The binder covers a mostly helical surface of a nucleotidyltransferase from the Patescibacteria group, where exposed phenylalanines lie among acidic, basic and polar side chains. It is a 64-residue minibinder with two helices. None of these binders has been made or assayed, and all structures and effects on binding are computed.

Target sequence: MLTDGQTNTIHTYASQKPISLVYLFGSQATGDVGPSSDYDFAVLFDRLLSSGERFDLKLDFVNFLSGIVKTDKIDVVDLNVAPVSFAFETTTKGVCLFGNRQVQDDFEFLTFQRFQDQRFYLKRYASEIVARIAATGFD

Starting binder sequence: MMTEKEEEEEEEEEEEVFEMEVEALKKFAERLVERAKSGKDGDVKSFAEKILFFFIRFLIFLLD

Computed backbone of the complex, before any changes:
Amino acid sequence: MLTDGQTNTIHTYASQKPISLVYLFGSQATGDVGPSSDYDFAVLFDRLLSSGERFDLKLDFVNFLSGIVKTDKIDVVDLNVAPVSFAFETTTKGVCLFGNRQVQDDFEFLTFQRFQDQRFYLKRYASEIVARIAATGFD
Amino acid sequence: MMTEKEEEEEEEEEEEVFEMEVEALKKFAERLVERAKSGKDGDVKSFAEKILFFFIRFLIFLLD
């Protein structure tokens, strides 16, 4: 769990960087914490950043966070390239710490849409395979 | 040809996805209420329409 002071400091830091959204997820977001629990963050970076720029900024953010939460057990995930299922879980079960309300809503709507699209596609594909096996058999 | 174990894993997976979609819909509904209290009528209608879209798709999948 983050204190209000820690949350405010993260908000201020993120506001000065090309960062669109910051989420806290995992055990620190759900409250299932122990003394050795990790701090898991997910960041949506400005869309104009290159992969190299995102990597550098991610490392910068990890270093900043370690000074705040007093642990090296920190993970930061780049949401710009995260799998759809990961992004959906993170935005649904996590807590948004920073970002414009409209940007957050737009991202979470898009993520939910993509998740449902993927789910429909995979279910349809699996059904087609089963139907083909039933029609042809293994013999 | 699904084994009994594979059937149980598939059922558990579908349950987890179902629960997560319900959780997402609940969060969006809470945000809809917040928008309605703020008095942004146009904002509320657009937001509600998107939630309805996701809910209908959820129901279609459930009734599969």

Each variant is compared with the working design, the best binder up to that point.

What does F28D do in the binder's first helix?

Result: It is predicted to impair binding severely. Binder Phe28 rests against target Glu108, Phe109 and Phe112, and with aspartate there the binder cannot be placed reliably. The likely cause is lost hydrophobic packing, made worse by a negative charge beside Glu108.

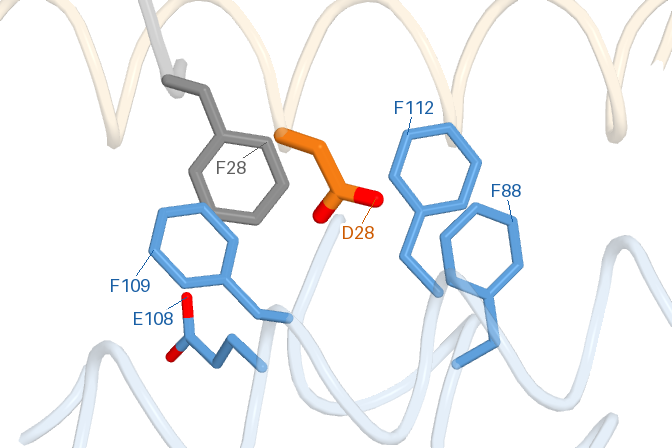
F28D overlaid on the working design's pose, with the old side chain gray, the new one orange, and target Phe88, Glu108, Phe109 and Phe112 blue. Here and below, any dashes link polar atoms that lie close in one sampled model; the text counts only contacts that most of the models share.

How does M20L/E21M, earlier in that helix, fare?

Result: Predicted binding is about unchanged, and the pair is not kept. Binder Leu20 retains methionine's contacts with target Phe88, Glu89 and Thr92 and adds Lys93. Binder Met21 still lies against target Phe88, Phe112 and Phe115 but lacks glutamate's salt bridge to Arg119. A gain and a loss may cancel, or both may be small.

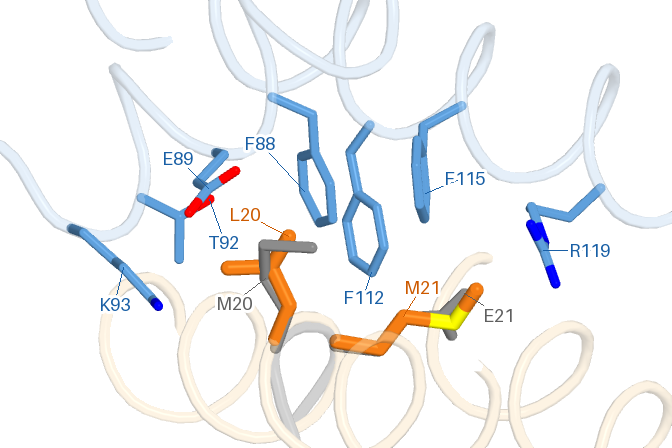
M20L/E21M among target Phe88, Glu89, Thr92, Lys93, Phe112, Phe115 and Arg119.

What happens with F28V?

Result: The calculation strongly disfavors it. The binder loses the ring that meets target Glu108, Phe109 and Phe112, and no dependable complex emerges. Valine is hydrophobic but probably too short to cover this patch, and its branching near the backbone suits helices poorly.

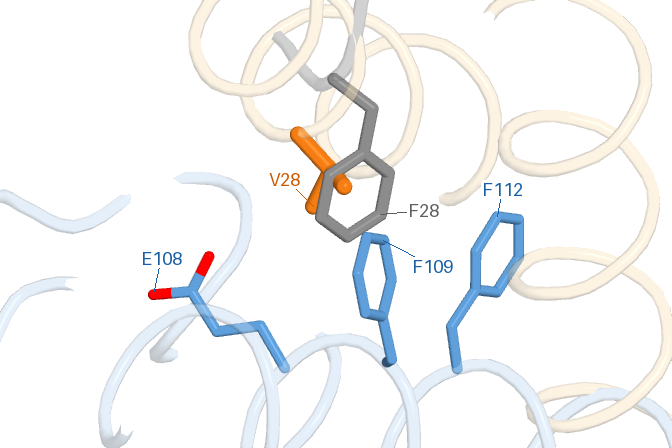
F28V overlaid on the working design's pose, beside target Glu108, Phe109 and Phe112.

What about R31E/E34Q, further along the first helix?

Result: This pair is expected to hurt binding badly. In the working design, Arg31 forms salt bridges with target Asp105 and Glu108, while binder Glu34 only grazes target Arg101. The variant's placement is uncertain. Charge reversal beside two acids is the likelier culprit, though neither substitution is tried alone.

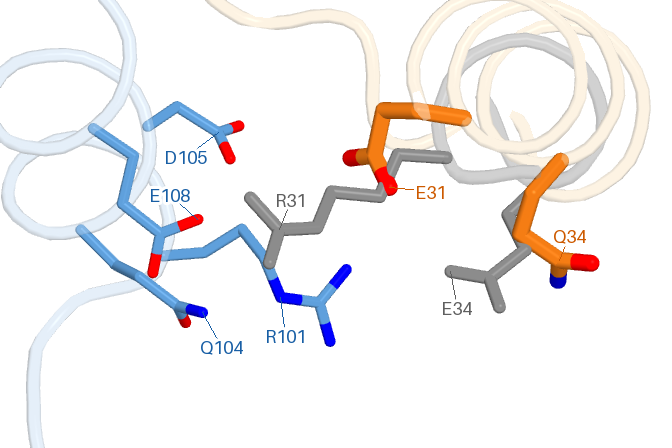
R31E/E34Q overlaid on the working design's pose, near target Arg101, Gln104, Asp105 and Glu108.

What does D64Q do at the binder's C-terminus?

Result: The calculation is essentially indifferent, so the working design stands. Binder Asp64 forms a salt bridge with target Lys123, whereas neutral glutamine only brushes Phe120 and Lys123. This terminal ion pair seems to contribute little.

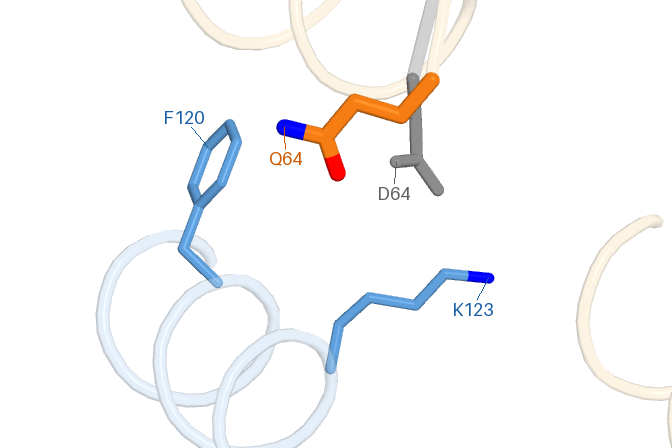
D64Q beside target Phe120 and Lys123.

How does L25M/R35W, in the first helix, turn out?

Result: It is predicted to impair binding greatly. Beforehand, binder Leu25 leans on target Phe112 and binder Arg35 pairs with target Asp105; afterward, there is no trustworthy bound arrangement. Bulky, uncharged tryptophan cannot supply that salt bridge, and flexible methionine may pack differently, so either could be responsible.

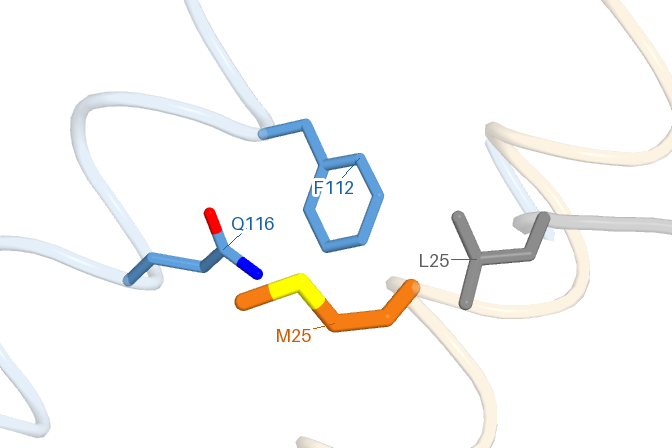
L25M overlaid on the working design's pose, near target Phe112 and Gln116.

What comes of V17D/F54V, one substitution in each helix?

Result: The pair is predicted to improve binding, and this variant becomes the working design. Binder Asp17 keeps valine's contacts with target Phe115 and Arg119 and adds a salt bridge to that arginine. Binder Val54 gives up the ring's contacts with target Phe109 and Gln113, but retains Phe112 and a backbone hydrogen bond to Gln116.

Nearby, binder Lys50 gains a salt bridge to target Asp106, while binder Ile51 and Phe53 now meet target Phe109 and Gln113, respectively. The smaller valine may let the second helix settle closer, but the credit cannot be divided between the substitutions.

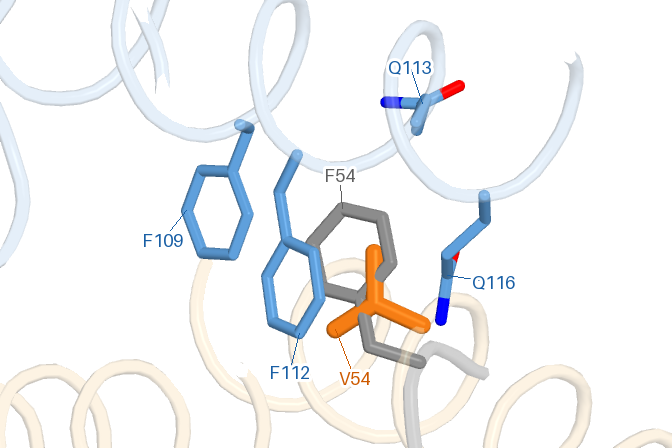
F54V with target Phe109, Phe112, Gln113 and Gln116.

What if E21D/R35S shortens two side chains in the first helix?

Result: The variant is heavily disfavored by the calculation. Binder Glu21 normally lies along target Phe88, Phe112 and Phe115 and pairs with Arg119, while binder Arg35 pairs with target Asp105. No reliable placement survives the change. Aspartate keeps the charge but may lack the reach, and serine cannot form a salt bridge; either loss could matter.

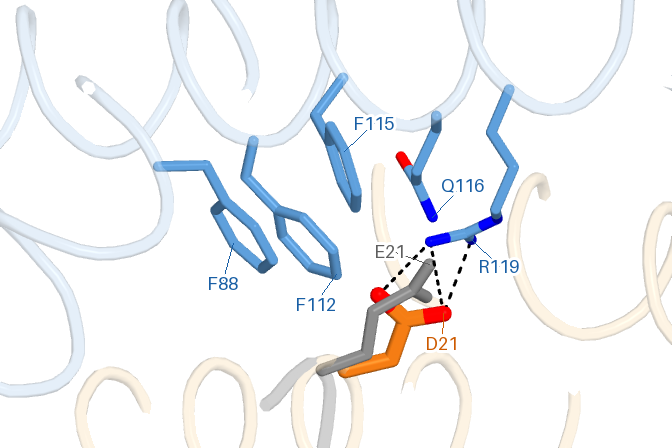
E21D with target Phe88, Phe112, Phe115, Gln116 and Arg119.

How does D64Q fare on the present working design?

Result: This time it is favored by the calculation and is carried forward. Binder Asp64 now only skims target Lys123, so there is no salt bridge to give up, and Gln64 lightly touches target Phe120. These faint contacts do not explain the gain, but the repeat shows that a substitution's predicted effect can depend on the rest of the binder.

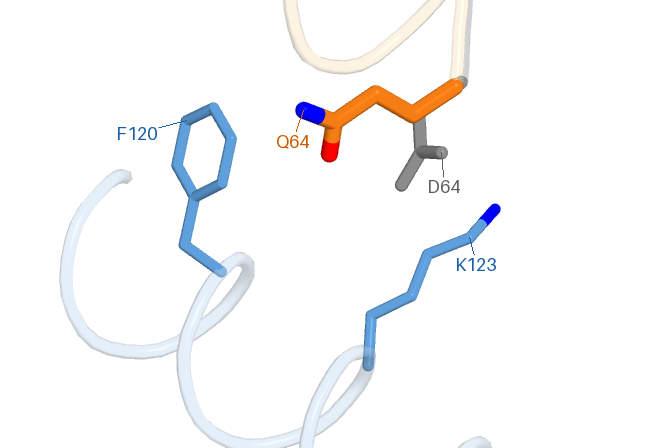
D64Q near target Phe120 and Lys123.

What is the effect of R31I/I60L?

Result: It is expected to hurt binding greatly. Binder Ile31 merely grazes target Arg101 and Asp105, without arginine's salt bridges to Asp105 and Glu108. In the second helix, Leu60 loses isoleucine's contact with target Phe120. Binder Lys27 also leaves target Thr92 and pairs with Glu108. The missing arginine plausibly matters, although its effect is not isolated.

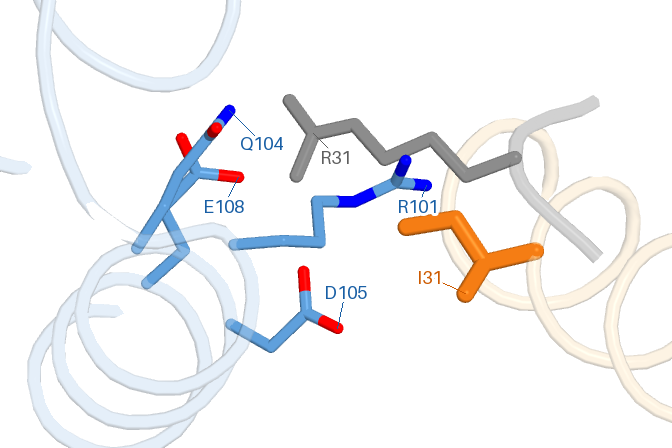
R31I with target Arg101, Gln104, Asp105 and Glu108.

What does the triple substitution E7L/S38E/K50R do?

Result: It is expected to help binding, and all three enter the working design. Binder Glu38, late in the first helix, forms a salt bridge with target Arg101, where serine had no lasting contact. In the second helix, Arg50 preserves lysine's salt bridge to target Asp106 and contact with Phe109, and also packs against Asp106. Binder Arg35 gains contact with target Arg101, while binder position 7 stays off the interface. The added contacts may explain the gain, but no single substitution can claim it.

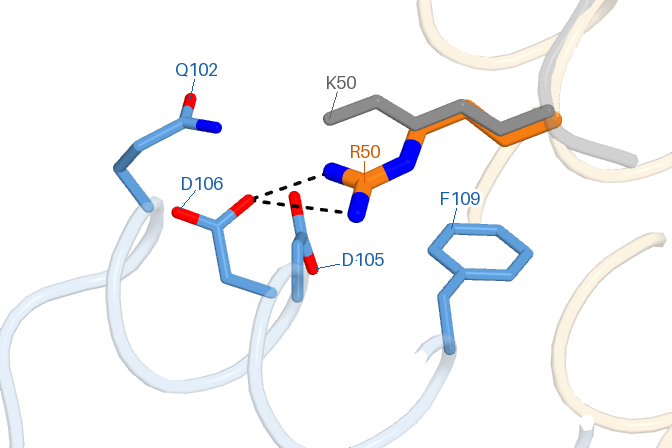
K50R with target Gln102, Asp105, Asp106 and Phe109.

And K27P, within the first helix?

Result: The calculation disfavors it sharply. Binder Lys27 hydrogen-bonds to the backbone of target Thr91, Thr92 and Gly94 and rests on Thr92. Proline keeps none of this. Binder Met20 also loses target Thr92 and Lys93, and binder Glu23 loses Thr92. Proline lacks both lysine's amino group and a backbone NH, so it probably distorts the helix as well as removing an anchor.

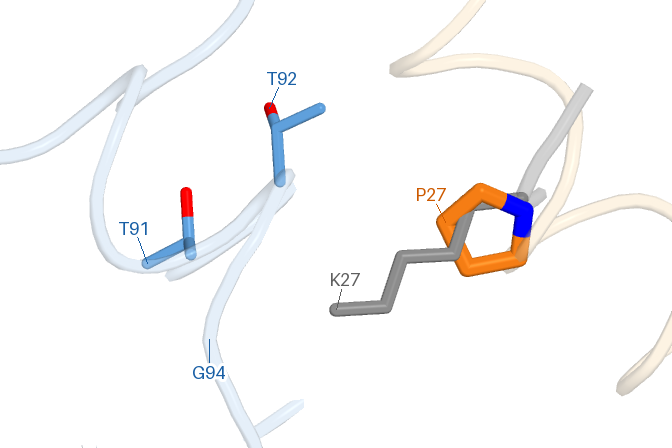
K27P beside target Thr91, Thr92 and Gly94.

What follows from E38D?

Result: Little changes in predicted binding, and binder Glu38 stays. Aspartate, one methylene shorter, loses the salt bridge to target Arg101 and makes no steady contact. That bridge therefore seems dispensable, and is unlikely to explain the triple substitution's gain by itself.

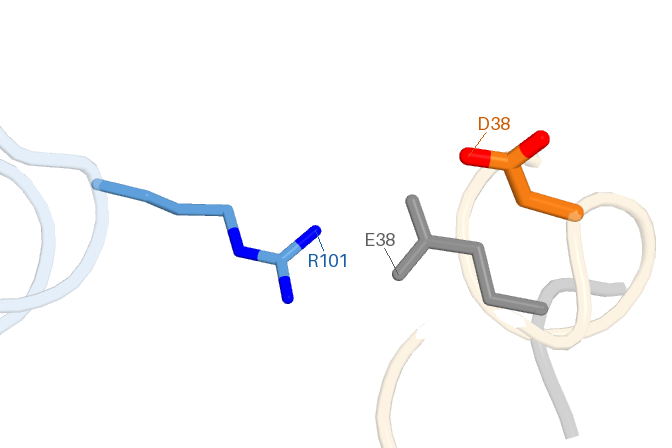
E38D near target Arg101.

How does F28M/R31H compare?

Result: It is predicted to impair binding. Binder Met28 still meets target Phe109 and Phe112 but no longer Glu108. Binder His31, shorter than arginine and mostly neutral, loses the salt bridges to target Asp105 and Glu108. Elsewhere, binder Arg57 gains contact with target Phe120, and binder Arg50 stops packing against target Asp106. The lost salt bridges are a plausible cause, though the substitutions are not separated.

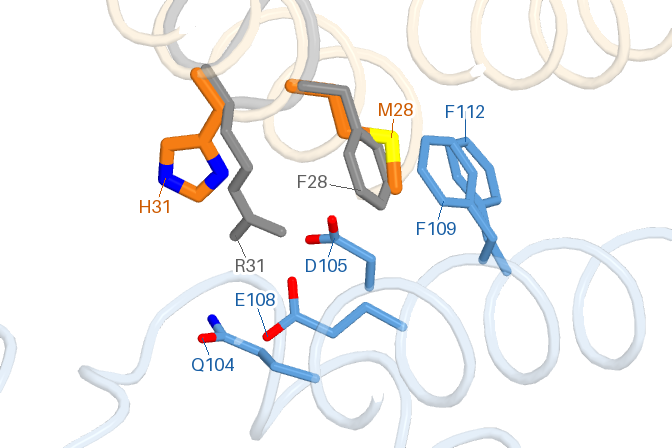
F28M/R31H with target Gln104, Asp105, Glu108, Phe109 and Phe112.

What does F53I do in the second helix?

Result: It is expected neither to help nor to hurt much, and is not adopted. Binder Phe53 lies against target Gln113, which isoleucine scarcely reaches. Neighboring binder Val54 picks up contact with Gln113, perhaps compensating.

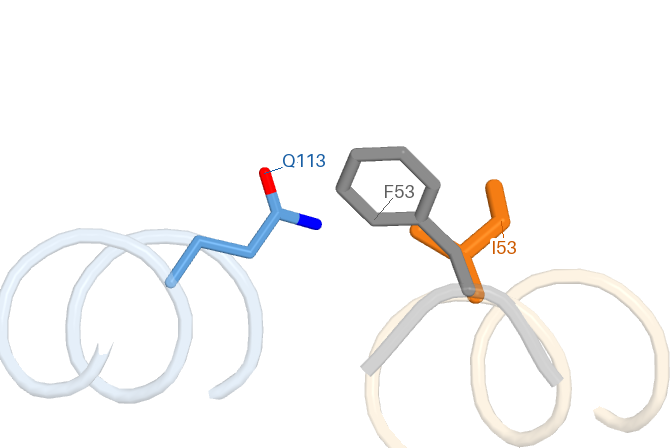
F53I beside target Gln113.

What if D17E lengthens an acid in the first helix?

Result: The calculation has no clear preference, so binder Asp17 remains. Both acids lie against target Phe115 and Arg119 and form the salt bridge to Arg119, suggesting that either length fits. Far away, binder Gln64 loses its packing against target Lys123 at no evident cost.

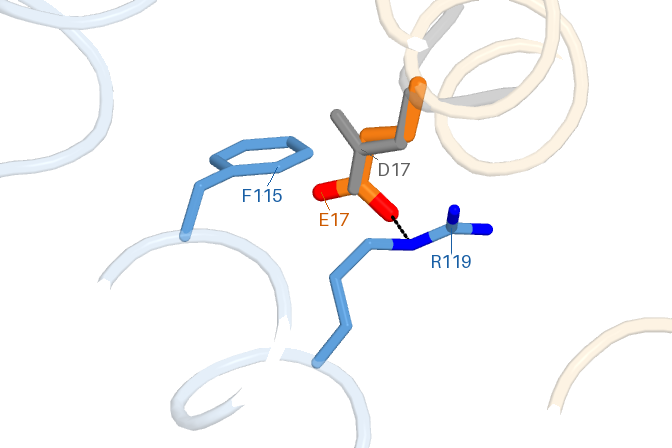
D17E with target Phe115 and Arg119.

How does F28L turn out?

Result: Predicted binding holds about level, and binder Phe28 is retained. Leucine loses contact with target Glu108 but still covers Phe109 and Phe112. Set beside the aspartate and valine variants, this suggests that the position needs a hydrophobic side chain with enough reach, which need not be aromatic.

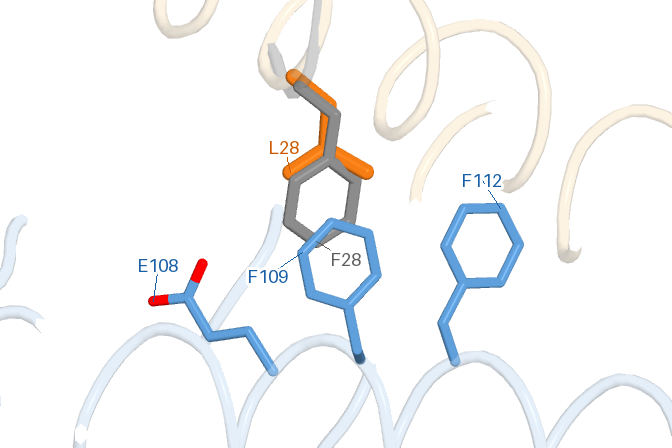
F28L with target Glu108, Phe109 and Phe112.

The best design overall carries E7L/V17D/S38E/K50R/F54V/D64Q. It is predicted to bind far better than the starting binder, and its interface is modelled with confidence.

Final binder sequence: MMTEKELEEEEEEEEEDFEMEVEALKKFAERLVERAKEGKDGDVKSFAERILFVFIRFLIFLLQ

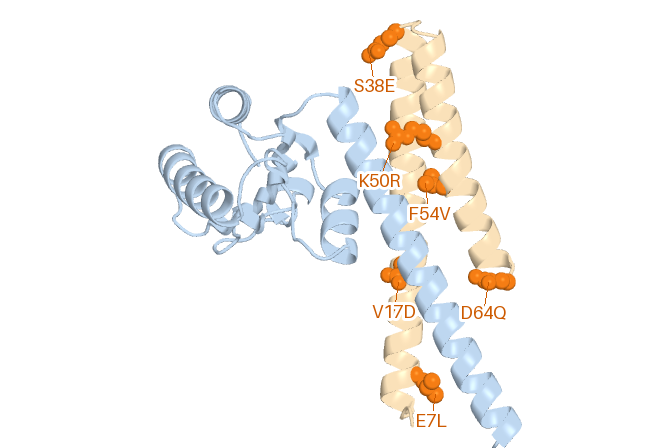
The whole final complex, with the target pale blue, the binder pale orange and the side chains that differ from the start as orange spheres.

What does this target want from a binder?

The predictions favor hydrophobic cover for the target's phenylalanines. In the binder's first helix, Met20, Ala24, Leu25 and Phe28 together cover target Phe88, Phe109 and Phe112, with leucine also acceptable at 28. In the second, Phe47, Ile51 and Val54 meet target Phe109, while binder Ile60 and Phe61 meet target Phe120.

Around this core, the favored designs match the target's charges. Binder acids at 17 and 21 face target Arg119, and binder arginines at 31, 35 and 50 face the patch of target Asp105, Asp106 and Glu108. Binder Arg57 pairs with target Asp117, and binder Lys27 donates hydrogen bonds to the target backbone. Binder positions 38 and 53 appear more forgiving, and not every salt bridge is needed.

The predictions argue against aspartate or valine at binder position 28 and proline at 27. Every variant that replaces binder Arg31 or Arg35 is also disfavored, although each carries a second substitution that could share the blame.